# Designing a minibinder against D-3-phosphoglycerate dehydrogenase

A glutamate at the end of a helix stands out on this site in bacterial D-3-phosphoglycerate dehydrogenase, placing a negative charge beside a largely hydrophobic surface. The binder facing it is a helical miniprotein of 73 residues. Nothing here has been assayed: all structures and effects on binding are a model's predictions.

Target sequence: MEAQENIGLDVAGKLIHYLETGNSMGSVSVPQLNLPVQHDAHRILHIHKNMPGVMSKVNSIMNKNKANILGQYLQTNTDIGYVATDIDKKTSASILSELKKCNETIRVRTVY

Starting binder: MELTKKEKRIARKIVKIAVKELRKKYSKKEIEKMFDGAAEDPIGVARYLKSGSEYLQALAQYVREAAKELLNQ

Predicted complex (target, then binder):
């Protein structure tokens, strides 16, 4: 019986995809995003409370730091939003600090 | 909530597989940063509890610790 080994390989694959790209297909903890690999972008992953105005704050922070949004992918459930924002410049400590200060922010990280 | 011994063993096996594959493309330091960055949470554990998974939070913390240990071997 190989059920335990197959579970380990499947979960490891999902973990790797999440770590490398933010892809969350199959997740039970965050809304599911099917994210492409974007070699020429810098990706920011933001998990937040699903409340009005959050996306406006996120995009305002990108604008304030003069980062052009190349692609943006959002999925929400009742309680949580998950957005990947691909920008044209390397994510600065300022962008991350400002995102972390938003009351709605649950988690923020960069992938590449 | 605390993971059982079986759950810890399974989680460590999953992390070992993931680390082995990631080491084909990334340095130990890069992989450690990937796991640490995924776990950085300015709002904290309480939000996860209200979102419904003390188990998933305990698993995530164990995964981070396991990855750090495996990368330093």
């Amino acid at each position: 019986m190989e059920a335990q080994e197959n579970i380990g390989l499947d979960v490891a694959g999902k973990l790797i995809h999440y770590l490398e790209t933010g892809n969350s297909m199959g997740s039970v903890s965050v809304p599911q995003l099917n994210l492409p690999v974007q070699h020429d972008a810098h990706r920011i992953l933001h998990i937040h409370k699903n409340m009005p105005g959050v996306m406006s704050k996120v995009n305002s922070i990108m604008n304030k730091n003069k980062a052009n949004i190349l692609g943006q992918y959002l999925q929400t459930n009742t309680d949580i939003g998950y957005v990947a924002t691909d920008i044209d410049k390397k994510t600065s400590a300022s962008i991350l600090s400002e995102l972390k200060k938003c009351n709605e922010t649950i988690r923020v990280r960069t992938v590449y | 909530m605390e993971l059982t011994k079986k759950e810890k063993r399974i989680a460590r096996k999953i992390v070992k597989i993931a680390v082995k594959e990631l080491r084909k493309k990334y340095s130990k330091k890069e992989i450690e940063k990937m796991f640490d960055g995924a776990a950085e949470d300015p709002i904290g554990v309480a939000r996860y509890l209200k979102s419904g998974s003390e188990y998933l939070q305990a698993l995530a913390q164990y995964v981070r610790e396991a990855a750090k240990e495996l990368l330093n071997q």

Initially, the binder's first helix lies along the target helix that carries Ala12, Leu15, Ile16 and Glu20. Binder Lys25 forms a salt bridge with that glutamate, while the second helix reaches target Leu19 and Arg107. Each candidate adds one mutation to the reference, the best design so far, and is compared with it.

## 1. Tyr48 to Asp

What happens when Tyr48, in the binder's second helix, becomes Asp?

Result: The mutation is predicted to be tolerated. Tyr48 has no consistent target contact to lose, and Asp only grazes target Ile7. Elsewhere, binder Ala38 gains contact with target Tyr18. The starting design remains the reference.

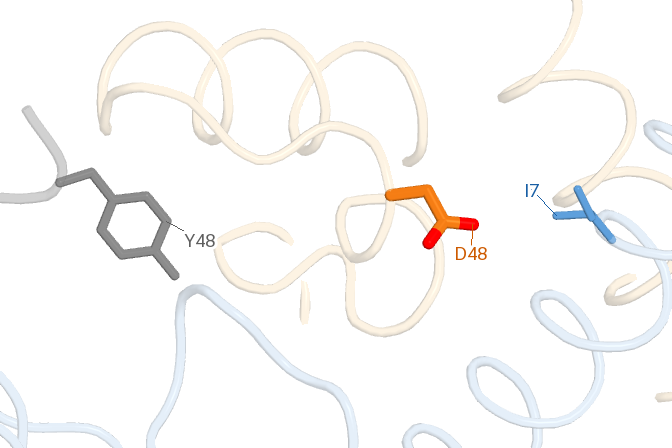
Tyr48 to Asp near target Ile7, with the old side chain gray, the new one orange and target residues blue. Each close-up shows one of several predicted models, with close polar atoms joined by dashes; a bond that most other predictions lack is treated as absent in the text.

## 2. Ala18 to Gly

How does the binder fare with Gly replacing Ala18 in its first helix?

Result: It is a poorer predicted binder. Ala18 rests against target Leu15 and Ile16, whereas the Gly candidate cannot be placed reliably. Losing the methyl group probably leaves a gap in the packing, and glycine may also loosen the helix.

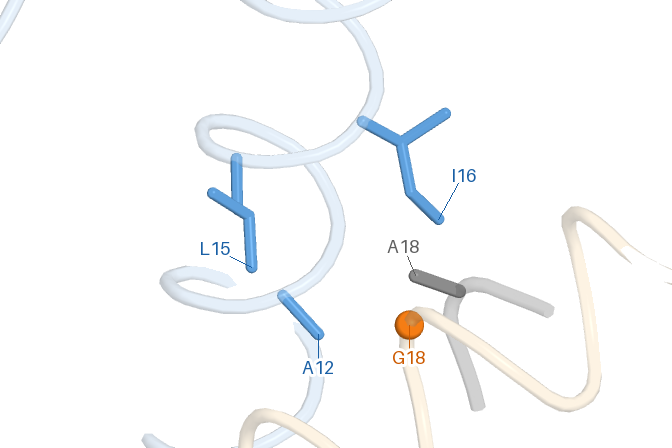
Ala18 to Gly beside target Ala12, Leu15 and Ile16.

## 3. Tyr48 to Phe

What follows from changing binder Tyr48 to Phe?

Result: This is predicted to be severely damaging, and the binding position becomes uncertain. Phe lacks only the hydroxyl, yet the more drastic Asp is tolerated. A polar group may matter here, but with no stable target contact at Tyr48, the interface does not explain the difference.

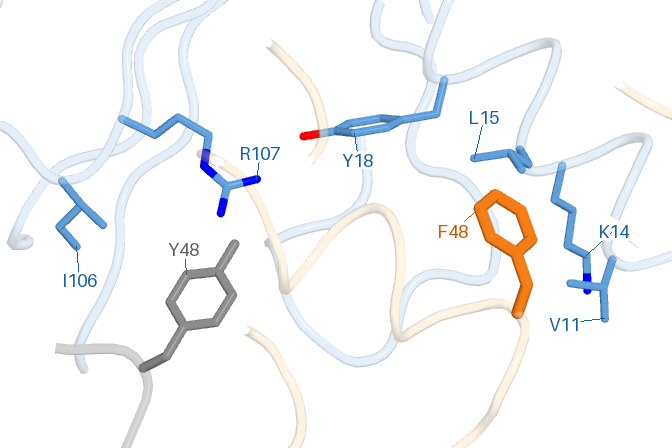
Tyr48 to Phe, overlaid on the reference pose near target Leu15, Tyr18, Ile106 and Arg107.

## 4. Met34 to Phe

What is the effect of Phe in place of Met34, in the binder's second helix?

Result: The swap is predicted to be harmless, and the reference stays. Met34 touches target Leu19 and Glu20, while Phe keeps only Leu19. The binder shifts, bringing its Glu40 against target Arg107 and its Tyr48 against target Ile80. Another large hydrophobic side chain apparently serves about as well.

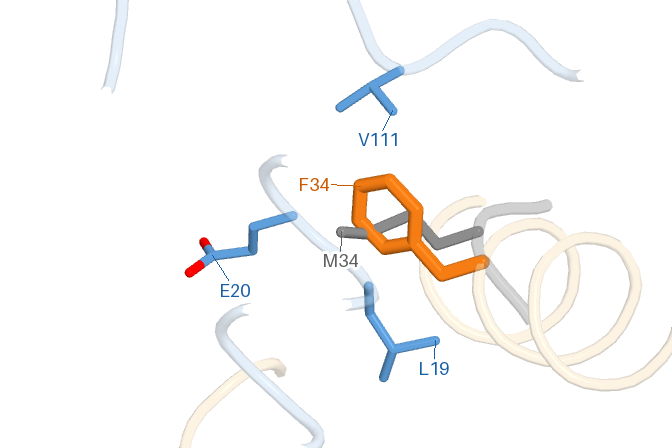
Met34 to Phe with target Leu19, Glu20 and Val111.

## 5. Ala38 to Gln

Does it matter if Ala38, also in the binder's second helix, becomes Gln?

Result: Predicted affinity is about unchanged. Ala38's backbone hydrogen bond to target Arg107 gives way to a faint contact between Gln and target Arg109. As the binder moves, its Glu40 forms a salt bridge with Arg107, its Leu49 meets target Asp79, and its Leu56 leaves target Ser29. Gains and losses seem to cancel, and Ala is retained.

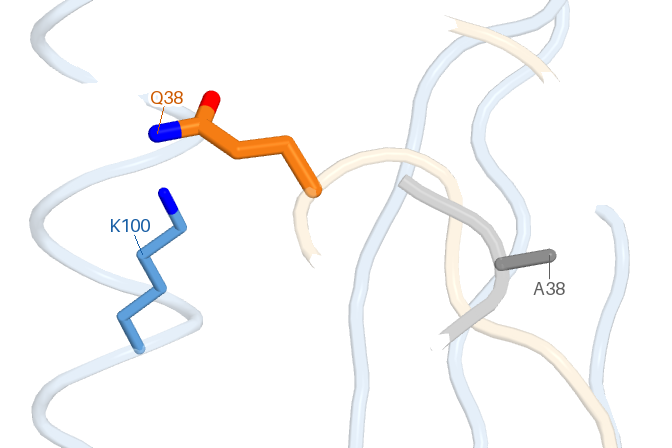
Ala38 to Gln near target Lys100, with the reference overlaid on the new pose.

## 6. Ile43 to Lys

How does Lys at position 43 of the binder's second helix compare with Ile?

Result: It is expected to reduce affinity sharply. Ile43 makes no lasting target contact, so no lost interaction accounts for the candidate's lack of a dependable pose. A charge may be unwelcome where a hydrophobic side chain supports the binder's fold or lies close to the target.

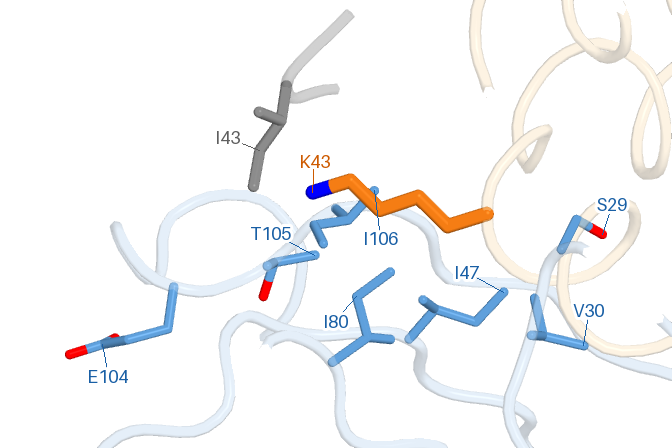
Ile43 to Lys, overlaid on the reference pose near target Val30, Ile47, Ile80 and Ile106.

## 7. Met34 to Ala

What if binder Met34 becomes Ala?

Result: The candidate underperforms in silico. Met34 reaches target Leu19 and Glu20, but with Ala no trustworthy arrangement emerges. Since Phe is tolerated, the position probably needs enough hydrophobic bulk to cover Leu19, rather than methionine specifically.

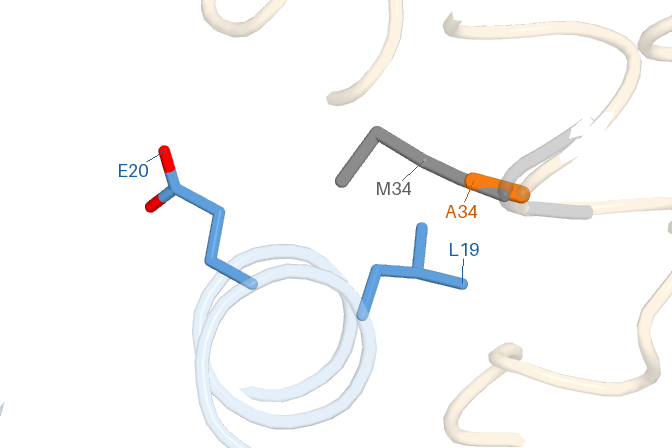
Met34 to Ala, overlaid on the reference pose beside target Leu19 and Glu20.

## 8. Ser51 to Phe

How does the design respond when Ser51, in a binder loop, becomes Phe?

Result: The mutation is predicted to be very harmful. Ser51 has no regular partner on the target, and the Phe candidate has no well-defined placement. The ring might crowd the nearby target loop or distort the binder's own, though the contacts establish neither.

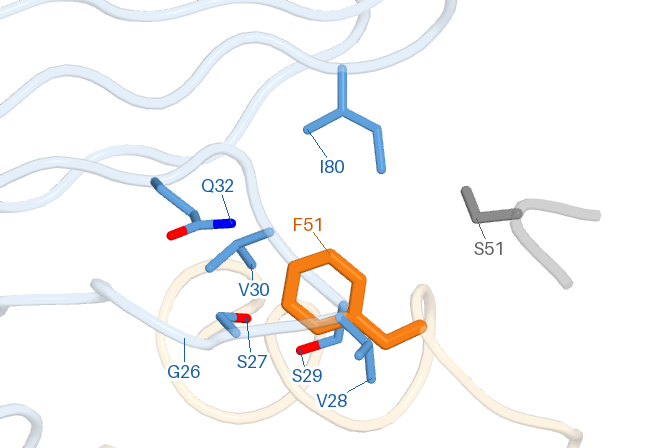
Ser51 to Phe, overlaid on the reference pose near target Val28, Ser29, Val30 and Ile80.

## 9. Ile43 to His

What does His do in place of binder Ile43?

Result: It gives a much poorer predicted binder. As with Lys, the pose becomes unreliable even though Ile43 has no persistent target contact. Two different polar replacements now fare badly, suggesting that isoleucine's hydrophobicity or branched shape matters.

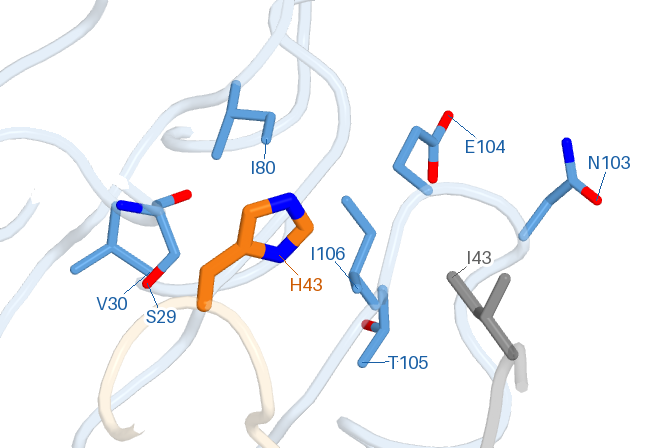
Ile43 to His, overlaid on the reference pose near target Val30, Ile80 and Ile106.

## 10. Ile17 to Tyr

What comes of changing Ile17, in the binder's first helix, to Tyr?

Result: Tyr is predicted to be tolerated, without displacing the reference. It keeps isoleucine's contacts with target Leu9 and Ala12 and adds Gly8. The small alanine and glycine probably leave room for a ring, but the added contact brings no clear benefit.

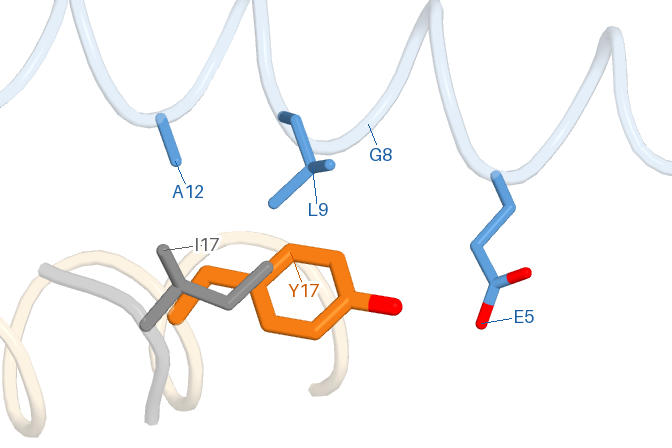
Ile17 to Tyr with target Glu5, Gly8, Leu9 and Ala12.

## 11. Tyr26 to Ser

What happens when Tyr26, in the loop after the binder's first helix, becomes Ser?

Result: The change is expected to reduce affinity. Tyr26 both lies against target Glu20 and hydrogen-bonds to it, while the Ser candidate's position is uncertain. Serine also has a hydroxyl, but probably lacks the reach and surface to do either job.

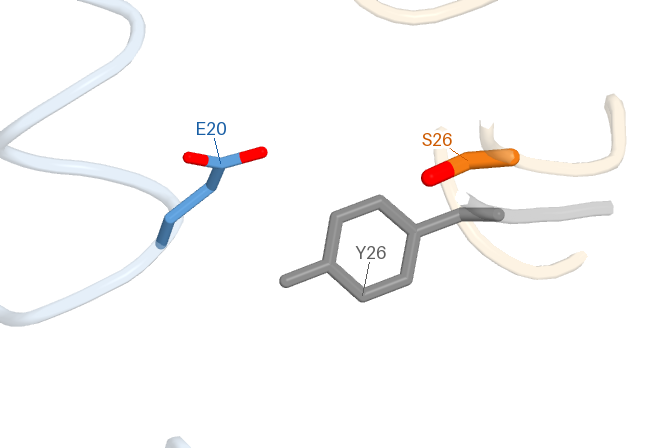
Tyr26 to Ser beside target Glu20.

## 12. Gly37 to Tyr

How does Tyr compare with Gly37 in the binder's second helix?

Result: Tyr is predicted to be advantageous, and this candidate becomes the reference. Gly37 only brushes target Arg109, whereas Tyr37 makes a backbone hydrogen bond to target Arg107. The binder repositions: its Ala38 packs against target Tyr18, its Asp41 hydrogen-bonds to that tyrosine, and its Glu40 meets Arg107. The benefit may come from a steadier, better-seated helix more than from the ring itself.

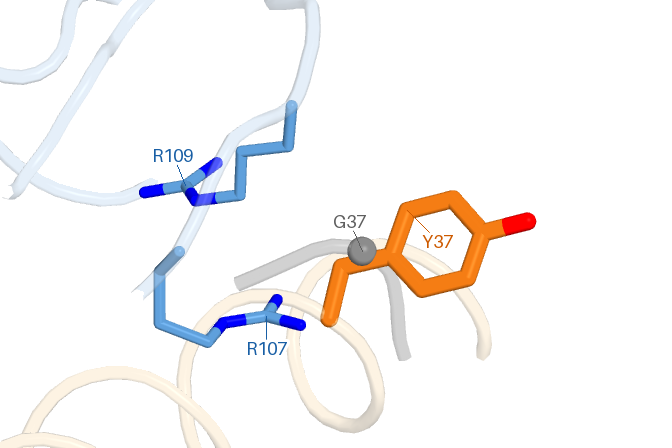
Gly37 to Tyr with target Arg107 and Arg109.

## 13. Leu49 to Val

With Tyr37 in place, what is the effect of changing Leu49, in a binder loop, to Val?

Result: The candidate performs about like the reference in silico. Leu49 touches target Asp79, and Val touches both Asp79 and Ile80. Either aliphatic side chain seems to fit, and Leu is kept.

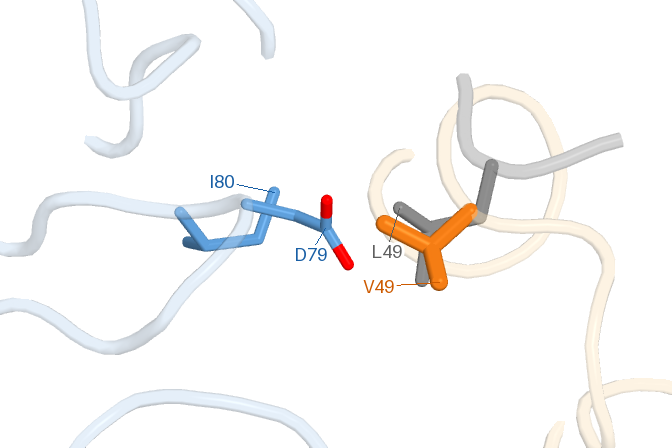
Leu49 to Val beside target Asp79 and Ile80.

## 14. Phe35 to His

What follows when Phe35, in the binder's second helix, becomes His?

Result: A large drop in affinity is expected. Phe35 sits against target Leu15 and Leu19, and the His candidate finds no convincing pose. Histidine's smaller, polar ring is probably a poor match for two leucines, which offer it no side-chain hydrogen bonds.

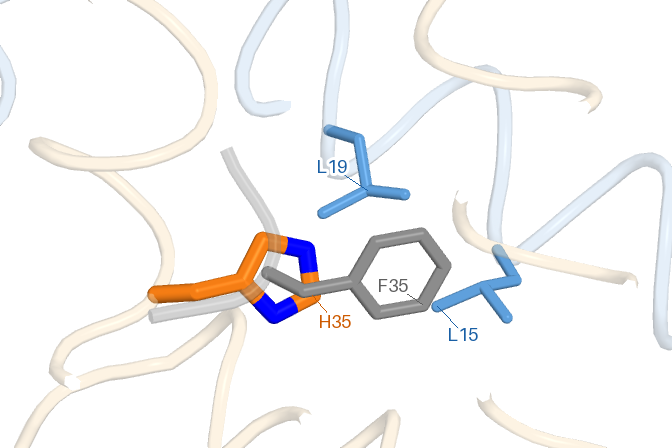
Phe35 to His, overlaid on the reference pose beside target Leu15 and Leu19.

## 15. Tyr37 to Arg

How does the binder fare if Tyr37 becomes Arg?

Result: It underperforms badly in silico. Tyr37 has a backbone hydrogen bond to target Arg107, but with Arg the complex cannot be modelled with confidence. Repulsion from target Arg107 and Arg109 is a plausible cause, and one that uncharged Gly and Tyr both avoid.

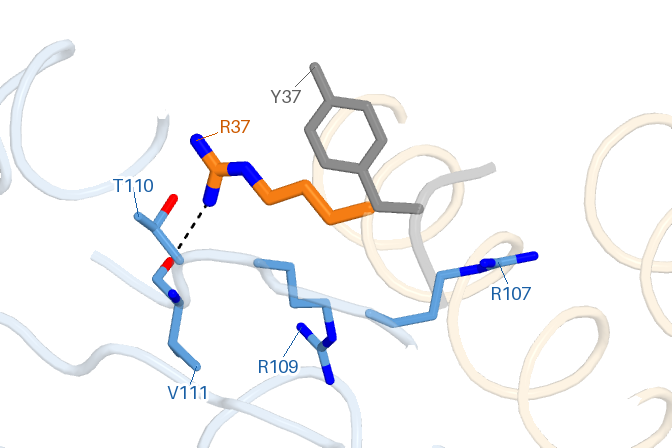
Tyr37 to Arg near target Arg107, Arg109, Thr110 and Val111.

## 16. Pro42 to Ala

What does replacing Pro42 with Ala do in the binder's second helix?

Result: It is expected to enhance affinity greatly, and the candidate becomes the reference. Both Pro and Ala only skim target Ser29, so the contact changes lie elsewhere. Binder Tyr37 and Asp41 now pack against target Arg109, and binder Val45 against target Ile47, while binder Leu56 loses target Val28. Alanine restores the backbone NH that proline lacks, which may let the helix settle more closely onto the target's strands.

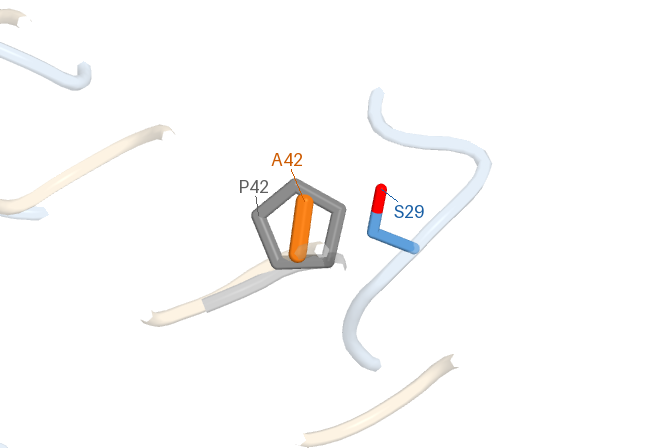
Pro42 to Ala near target Ser29.

## 17. Arg12 to Asp

With Tyr37 and Ala42 in place, what happens when Arg12, in the binder's first helix, becomes Asp?

Result: The charge reversal is predicted to be harmless. Neither side chain engages the target consistently, which probably explains the indifference. Arg12 is retained.

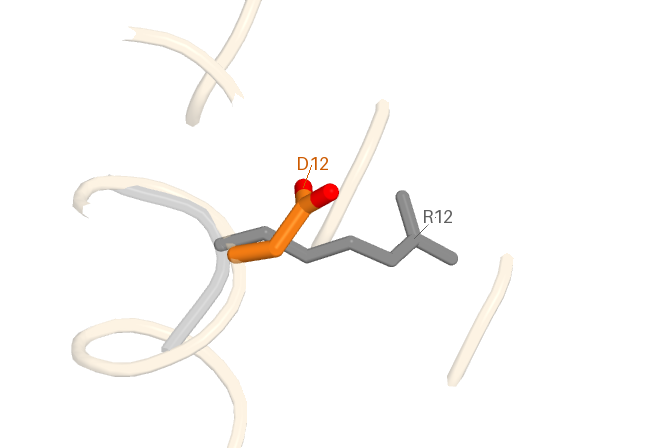
Arg12 to Asp, with no target residue close enough to be drawn.

## The final design

The best design is candidate 16, which carries Gly37 to Tyr and Pro42 to Ala. It is a far better predicted binder than the starting design, and its interface is modelled with confidence.

Final binder: MELTKKEKRIARKIVKIAVKELRKKYSKKEIEKMFDYAAEDAIGVARYLKSGSEYLQALAQYVREAAKELLNQ

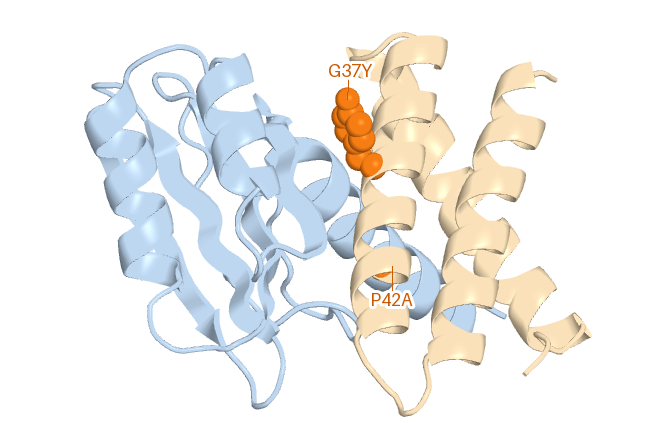
The final complex, with the target pale blue, the binder pale orange and side chains that differ from the start shown as orange spheres.

## What this target wants from a binder

Along the target helix, the predictions favor hydrophobic packing. Binder Ile14, Ile17, Ala18 and Leu22 cover the stretch from target Leu9 to Ile16, while binder Met34 and Phe35 cover target Leu19, with Phe35 also reaching Leu15. Position 17 accepts Tyr and position 34 accepts Phe. Shrinking Ala18 or Met34, or making position 35 polar, is disfavored. At target Glu20, the models retain a salt bridge from binder Lys25 and favor Tyr26 over a short serine.

Along the target's strands, the predictions favor a second helix with Tyr rather than Gly at 37 and Ala rather than Pro at 42. In the final model, binder Asp41 forms salt bridges with target Arg107 and Arg109 and a hydrogen bond with target Tyr18. An acid appears well suited there, although that position is never mutated, and Arg at nearby 37 is strongly disfavored. Binder Val45, Tyr48 and Leu49 complete the interface around target Ile80.

The predictions also favor keeping binder Ile43, Tyr48 and Ser51 over Lys or His at 43 and Phe at 48 or 51. None of the three has a stable target contact in the starting design, so a lack of contacts does not make a position free to change.